# Designing a minibinder for a Rhodococcus RES domain protein

The target is a RES domain-containing protein from an unclassified Rhodococcus.

Target sequence: MFRCHSATRGPLWFANGGHGRFDLANMHGTCYTAESEQITLLETWGGMRVVPSTELSARALTRMRITEPRELADLTSNAAAQFGVTAEVFTTGNYQLTQLWASALRSAGFTGIRYWARHDLAHTHACLALFDTAGTHTSANKDPHSYAISTTATLSERPDLIDALQHDTGITVLPIPQSL

Starting binder sequence: GYEEELKNFRKFLDKLDKEGHDNEDLPKRKRILRKMLNILEDAIEEGKVSKKDYIIWFKAIEETFFSVKKLL

In silico complex, binder last:
Amino acid sequence: MFRCHSATRGPLWFANGGHGRFDLANMHGTCYTAESEQITLLETWGGMRVVPSTELSARALTRMRITEPRELADLTSNAAAQFGVTAEVFTTGNYQLTQLWASALRSAGFTGIRYWARHDLAHTHACLALFDTAGTHTSANKDPHSYAISTTATLSERPDLIDALQHDTGITVLPIPQSL
Amino acid sequence: GYEEELKNFRKFLDKLDKEGHDNEDLPKRKRILRKMLNILEDAIEEGKVSKKDYIIWFKAIEETFFSVKKLL
Repeated sequence: MFRCHSATRGPLWFANGGHGRFDLANMHGTCYTAESEQITLLETWGGMRVVPSTELSARALTRMRITEPRELADLTSNAAAQFGVTAEVFTTGNYQLTQLWASALRSAGFTGIRYWARHDLAHTHACLALFDTAGTHTSANKDPHSYAISTTATLSERPDLIDALQHDTGITVLPIPQSL
Repeated sequence: GYEEELKNFRKFLDKLDKEGHDNEDLPKRKRILRKMLNILEDAIEEGKVSKKDYIIWFKAIEETFFSVKKLL
């Protein structure tokens, strides 16, 4: 799985501030990942037509895996309809509603959610919202058995990925203005 | 000219920062728009903007401005 994040921070951030679709609260947080690199960029810049090239050095993409079995609630499965799940859970801007879903699923014993990104219309690769203790997980407080980080690169080091994104989505990366 | 429009885009952002808004996409679009304004204005002050790049950047800023307005 992959995560696009600030280049000045590690990938293991478990949000509890209510800004994310499936944010938890208090001592519990959510880390947002995707099963493809391009989906992480759609989650970062989806809905934009243009981004400045300075964003490429400001963002990093990390490849990682879960090292222990997880009970994920698969909201991409038709079986989720038995619990009242519809496409609204992926598309609504009402994060109070989607965060109630996240809270209920965690209380039911799930350790994460498998879902479709709002800006991914193709539904070829899913996202994973992972539940854990809120905040930044560092080497001092990491569970070394839960997450394995294999590679991290800035987006400026990945022109192949950026070219593919621009071609496939029409999002344009704009170079810094040249001299007169 | 474009200079008056750039001032209007910055005034819009400053007003928007003083108001509360519920859209989750708004903070990232505002941040990008402000970054683009700062980049172009700095390049103009340094005399480092070709006429071609000025027009390209102005139109990109304008498009980003309308993408912010769509959330309001």

Every structure and every effect on binding described here comes from a computer model of the interface, and none has been measured.

## The binder's second and third helices

Is the K51R variant a stronger binder than the starting design?

No, it is predicted to bind about as well. Position 51, in the binder's third helix, only grazes the target's L180 as either lysine or arginine. The swap keeps a long, positive side chain at the edge of the interface, and the starting design remains the incumbent, the best design so far.

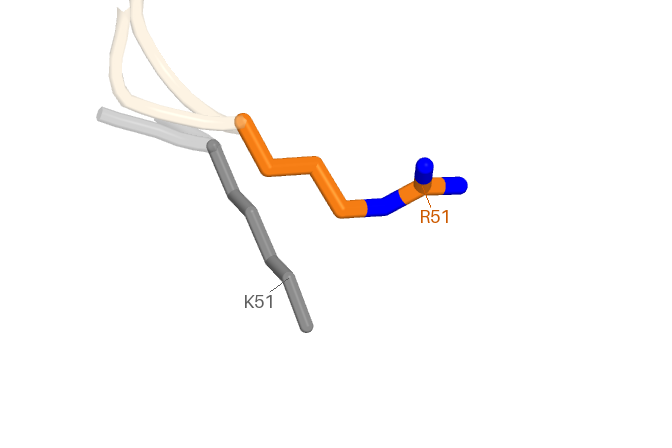
K51R is shown with no target residue near enough to draw; close-ups color the old side chain gray, the new one orange and target residues blue. The close-ups each come from a single predicted structure, whose polar contacts are dashed; some don't hold up in repeat predictions, and the text doesn't count them.

Could I32E give the binder a tighter hold on the target?

No, the predicted hold is looser, and the mutation is dropped. I32, in the binder's second helix, rests against the target's M48, P52 and E55. The glutamate variant cannot be placed reliably, so its contacts are unknown. A plausible cause is that an acid suits neither the greasy methionine and proline nor the negative charge of E55.

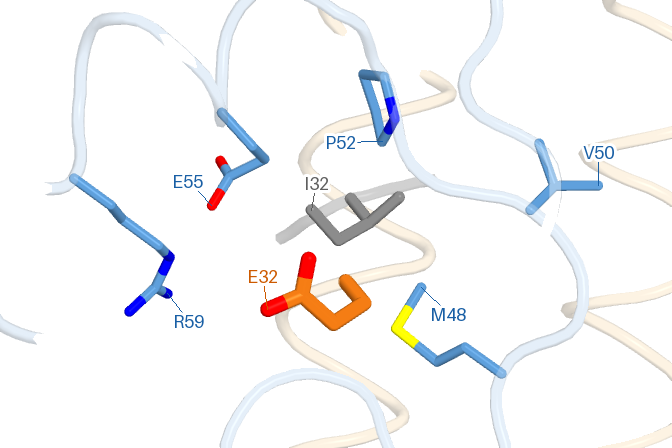
I32E is shown with target residues M48, V50, P52, E55 and R59.

What is the impact of W57Y on binding strength?

Predicted binding strength is essentially unaffected. W57, in the binder's third helix, lies across the target's L174, P175, I176 and P177 and donates a hydrogen bond to the P175 backbone. Tyrosine gives up P175 but still covers the others, which suggests that an aromatic face matters more here than that bond. Elsewhere, binder K28 shifts its hydrogen bond from the backbone of target G46 to that of target E43. The incumbent keeps W57.

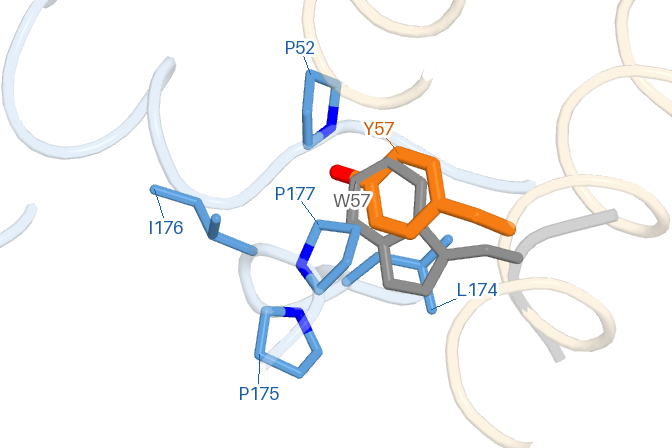
W57Y is shown with target residues P52, L174, P175, I176 and P177.

Would R31Y make the binder better?

Probably, yes: predicted binding improves, and this variant becomes the incumbent. R31, in the binder's second helix, forms a salt bridge with the target's E55 but also sits near the target's positively charged R59. Tyrosine leans against E55 and hydrogen bonds to it without bringing a charge. Added packing and relief from repulsion may together outweigh the loss of the salt bridges that binder R31 and K35 make with E55.

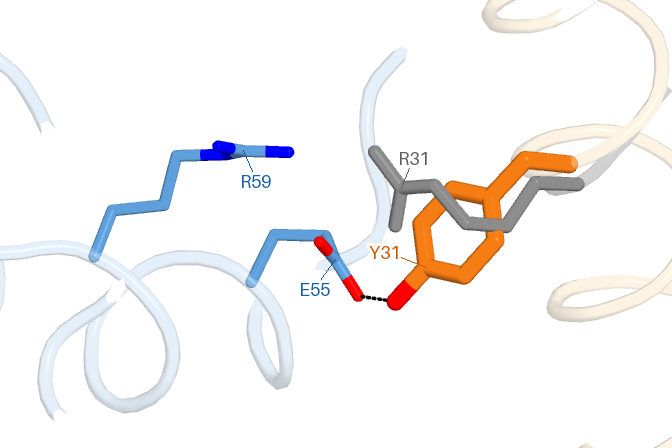
R31Y is shown with target residues E55 and R59.

## Around the target's C-terminal tail

Is K48H a gain, a loss or a wash?

It is a predicted wash, so K48 stays. In the loop between the binder's second and third helices, K48 makes a backbone-to-backbone hydrogen bond with the target's S179. Histidine loses this bond and merely brushes target P177, Q178 and S179, while binder E24 picks up contact with target G93. The lysine side chain seems to contribute little.

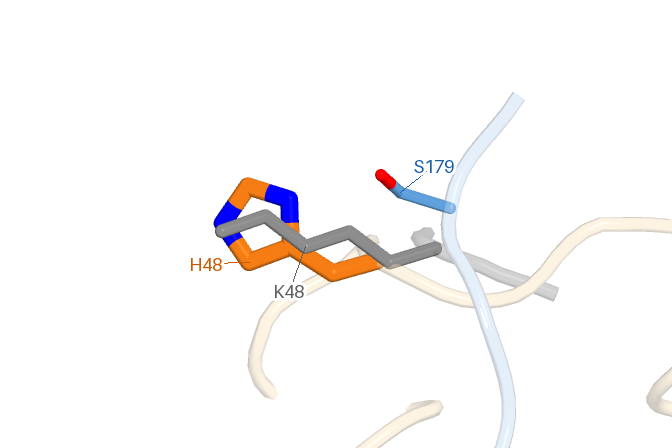
K48H is shown with target residue S179.

Is the A43L variant a stronger binder?

No, it is modelled as weaker and is set aside. Alanine and leucine at this position in the binder's second helix both touch the target's P177, but the neighbors change. Binder I39 slides from target P177 to I176, and binder S50 loses its hydrogen bonds to the backbone of target Q178. The branched leucine may nudge the tail out of register with the binder's loop.

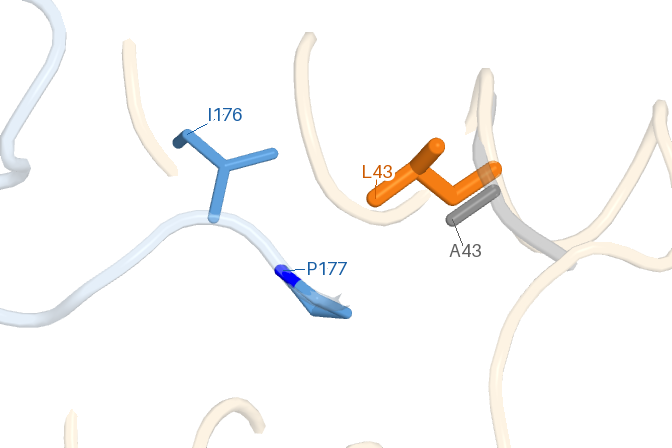
A43L is shown with target residues I176 and P177.

Could M36L/I39V/A43E/S50L tighten the binder's hold?

Yes, the predicted hold is tighter, and the new incumbent carries all four mutations. In the binder's second helix, L36 keeps methionine's contact with target P52 but not V50, and V39 keeps isoleucine's contact with target T54 but not P52 or P177. Binder E43 reaches further than alanine, lying against target I176 as well as P177 and hydrogen bonding to S179.

In the binder's loop, L50 retains the backbone-to-backbone bond with target Q178 and nestles against Q178 and L180, though it gives up serine's additional bond to Q178 and its contact with S179. Binder K48 moves its backbone bond from target S179 to L180, and binder V49 leaves target P177. Further away, binder E24 meets target G93 and binder K28 meets target W45. This trial alone cannot divide the credit among the mutations.

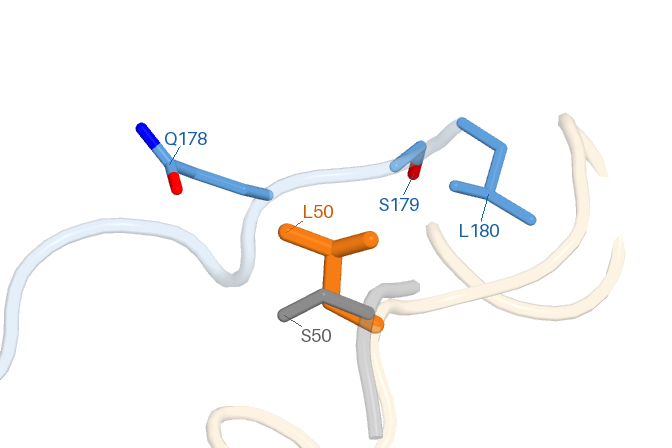
S50L is shown with target residues Q178, S179 and L180.

How does L50S affect binding strength?

Predicted binding strength decreases, so L50 stays. This reversal isolates one of the previous mutations and indicates that leucine helps in this setting. Serine preserves the backbone bond to target Q178 and the contact with L180, but no longer packs against Q178. Binder E43 loses its bond to target S179, binder K48 falls back from L180 to S179, and binder V49 returns to P177. Leucine's larger nonpolar surface probably holds the tail in a more favorable arrangement.

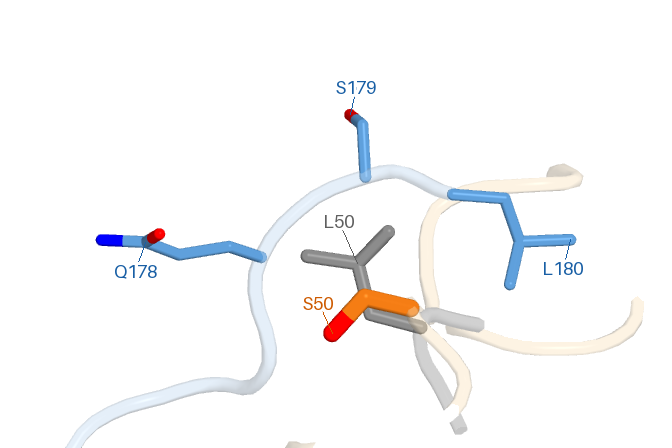
L50S is shown with target residues Q178, S179 and L180.

## Near the target's R118

Would N23D improve the binder?

Probably not; it looks worse in the prediction and is not kept. N23, in the loop before the binder's second helix, has no consistent partner on the target. Aspartate gains a salt bridge with target R118, but binder K28 loses its contacts with target W45 and M48 and its hydrogen bond to the G46 backbone. The new charge pair may pull this end of the helix away from more valuable interactions.

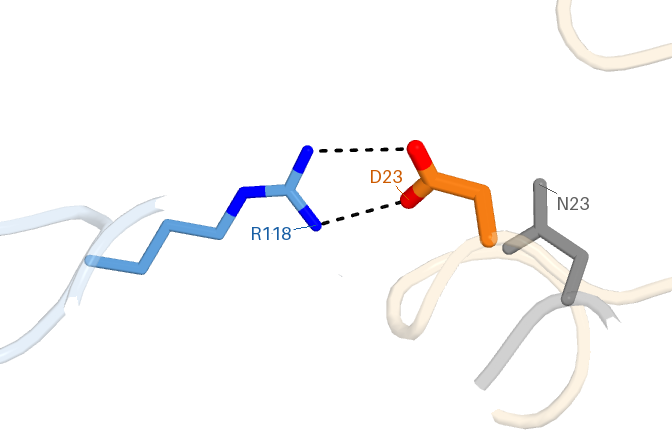
N23D is shown with target residue R118.

Does D25E come out as a gain, a loss or a wash?

It comes out as a computed wash, and D25 remains. Near the start of the binder's second helix, aspartate already forms a salt bridge with target R118. The longer glutamate keeps that bridge, lies along R118 and hydrogen bonds to target H119. The extra contacts bring no clear benefit, perhaps because the shared negative charge does most of the work.

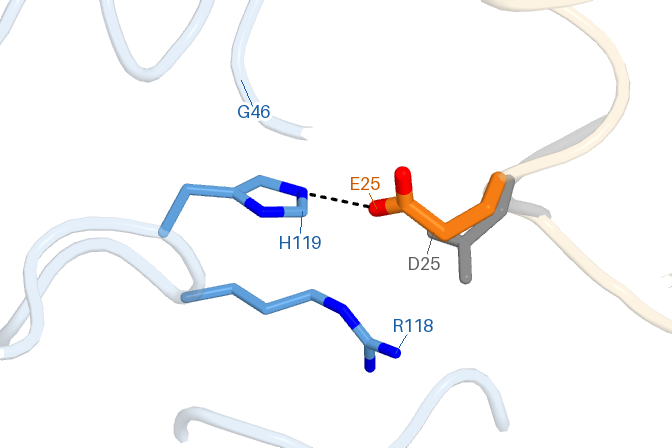
D25E is shown with target residues G46, R118 and H119.

## Across the central hydrophobic patch and its edges

Is the L36F variant a stronger binder?

No, it is predicted to be far weaker, and L36 stays. Leucine in the binder's second helix touches target P52, whereas phenylalanine spreads over V50, V51, P52 and L174. Binder I56 and W57 also gain contacts, with target L174 and I176 respectively, but binder K28 comes away from target W45 and M48. The rigid ring may wedge the helix out of position in a way that leucine and flexible methionine do not.

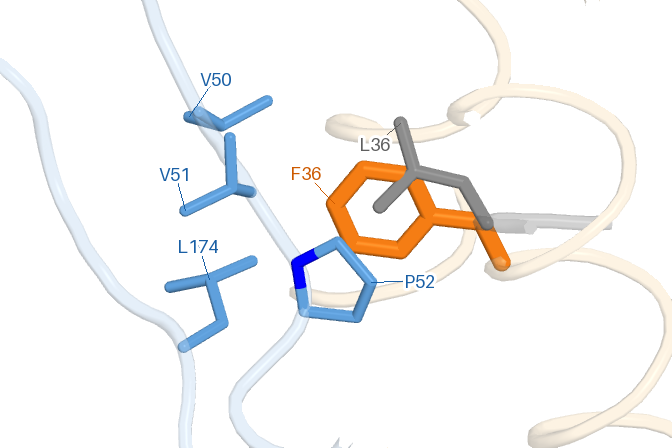
L36F is shown with target residues V50, V51, P52 and L174.

Could K52M give the binder a tighter hold?

No, the modelled hold is looser, so the lysine stays. K52, in the binder's third helix, only skims target Q178, and methionine makes no lasting contact. Binder K28 loses touch with target M48, and binder K48 stops packing against target L180. The contacts do not explain how such a peripheral change causes these losses.

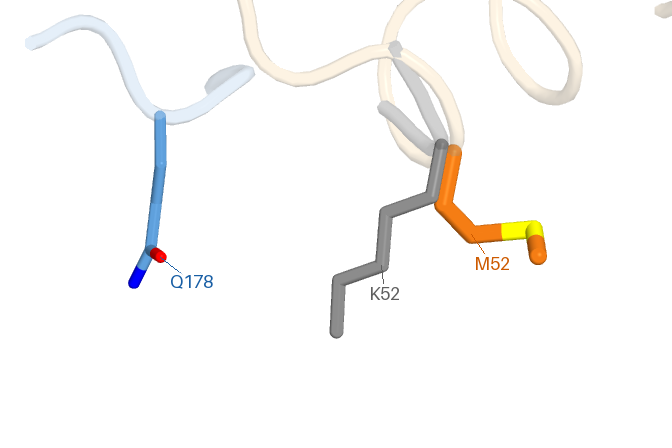
K52M is shown with target residue Q178.

What does Y31S do to binding strength?

Predicted binding strength falls, and Y31 is retained. Serine loses both the hydrogen bond and the packing that tyrosine makes with target E55. Binder K35 steps in to lie against E55 and form a salt bridge, but in doing so approaches the like charge of target R59. Tyrosine has now outperformed both arginine and serine, which suggests that this site favors an uncharged side chain long enough to reach E55.

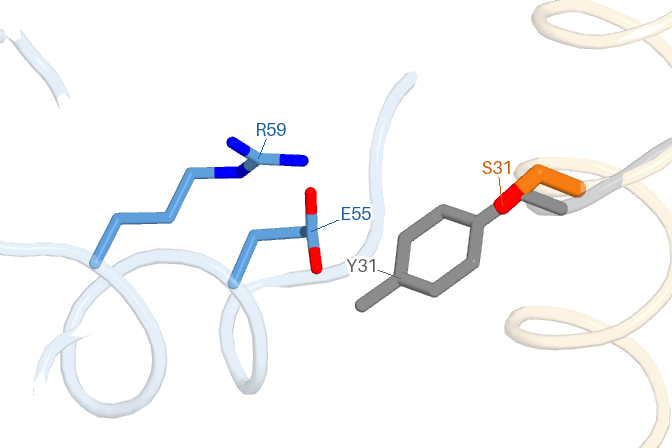
Y31S is shown with target residues E55 and R59.

Would R29F/L36M/L40Y/E43D make the binder better?

Probably not; predicted binding looks far worse, and none of these mutations is kept. All lie in the binder's second helix. In the incumbent, R29 touches target M48, L36 touches P52, L40 grazes P177, and binder E43 lies against I176 and P177 while bonding to S179. The variant has no trustworthy bound arrangement, so its new contacts cannot be read. The added rings might crowd the interface, or aspartate might be too short, but no single mutation can be blamed.

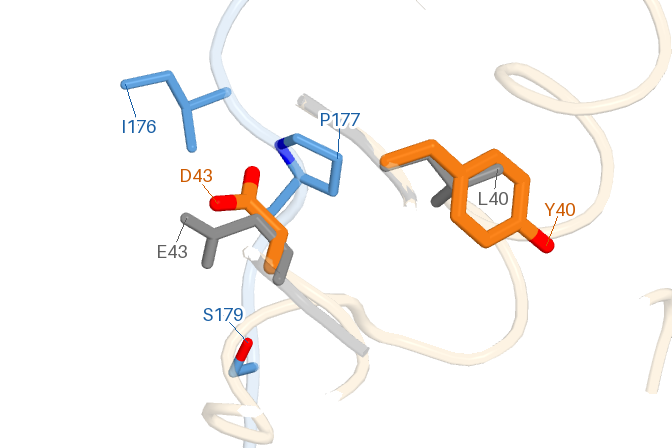
E43D and L40Y are shown with target residues I176, P177 and S179, with the variant overlaid on the earlier design's pose.

Is K28R a gain, a loss or a wash?

It is a predicted gain, and the variant becomes the incumbent. K28, in the binder's second helix, rests against target T44, W45 and M48 and hydrogen bonds to the G46 backbone. Arginine keeps all of this and adds bonds to the backbones of target E43 and T44. Its broad guanidinium group can donate hydrogen bonds in several directions, which probably suits the carbonyl oxygens where this target helix ends.

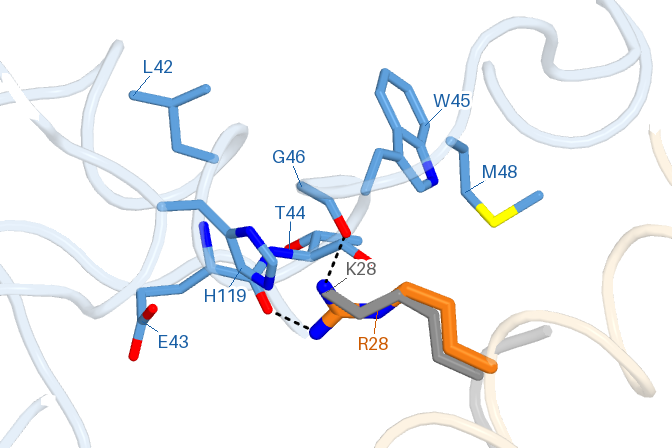
K28R is shown with target residues L42, E43, T44, W45, G46, M48 and H119.

## What this target wants from a binder

The best design carries K28R/R31Y/M36L/I39V/A43E/S50L. It has a confidently modelled interface and is predicted to bind far better than the starting design.

Final binder sequence: GYEEELKNFRKFLDKLDKEGHDNEDLPRRKYILRKLLNVLEDEIEEGKVLKKDYIIWFKAIEETFFSVKKLL

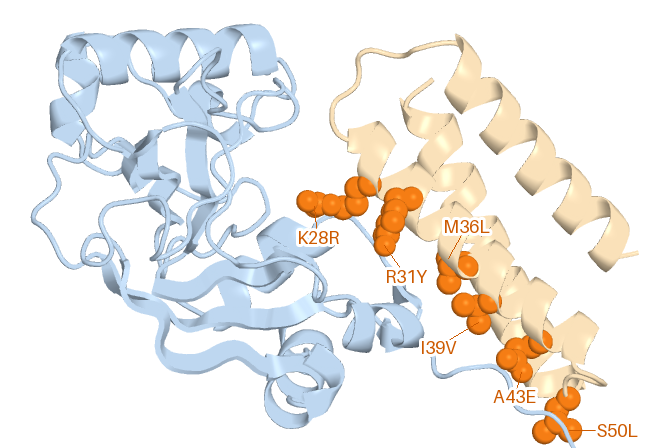
The whole final complex is shown with the target pale blue, the binder pale orange and the side chains that differ from the start as orange spheres.

The predictions favor a nonpolar center with well-placed polar groups around it. In the center, binder I32, L36 and V39 cover target M48, V51, P52 and T54, and binder A60 meets target V50. An aromatic residue at binder position 57, tryptophan or tyrosine, covers the stretch from target L174 to P177.

Around that center, they favor arginine at binder position 28 for the target backbone at E43, T44 and G46, and tyrosine at 31 for target E55. Either acid serves at 25 opposite target R118, and binder E63 pairs with target R49, though it is never varied. Along the target's tail, leucine is preferred to serine at binder position 50. There, L50 and D53 bond to the Q178 backbone, while binder E43, never tested alone, lies against I176 and P177.

The predictions argue against an acid at binder position 23 or 32, phenylalanine at 36, leucine at 43, methionine at 52 and positive charge near target R59. Extra local contacts are no guarantee of a predicted gain, especially when they come at the cost of position 28's grip on the target.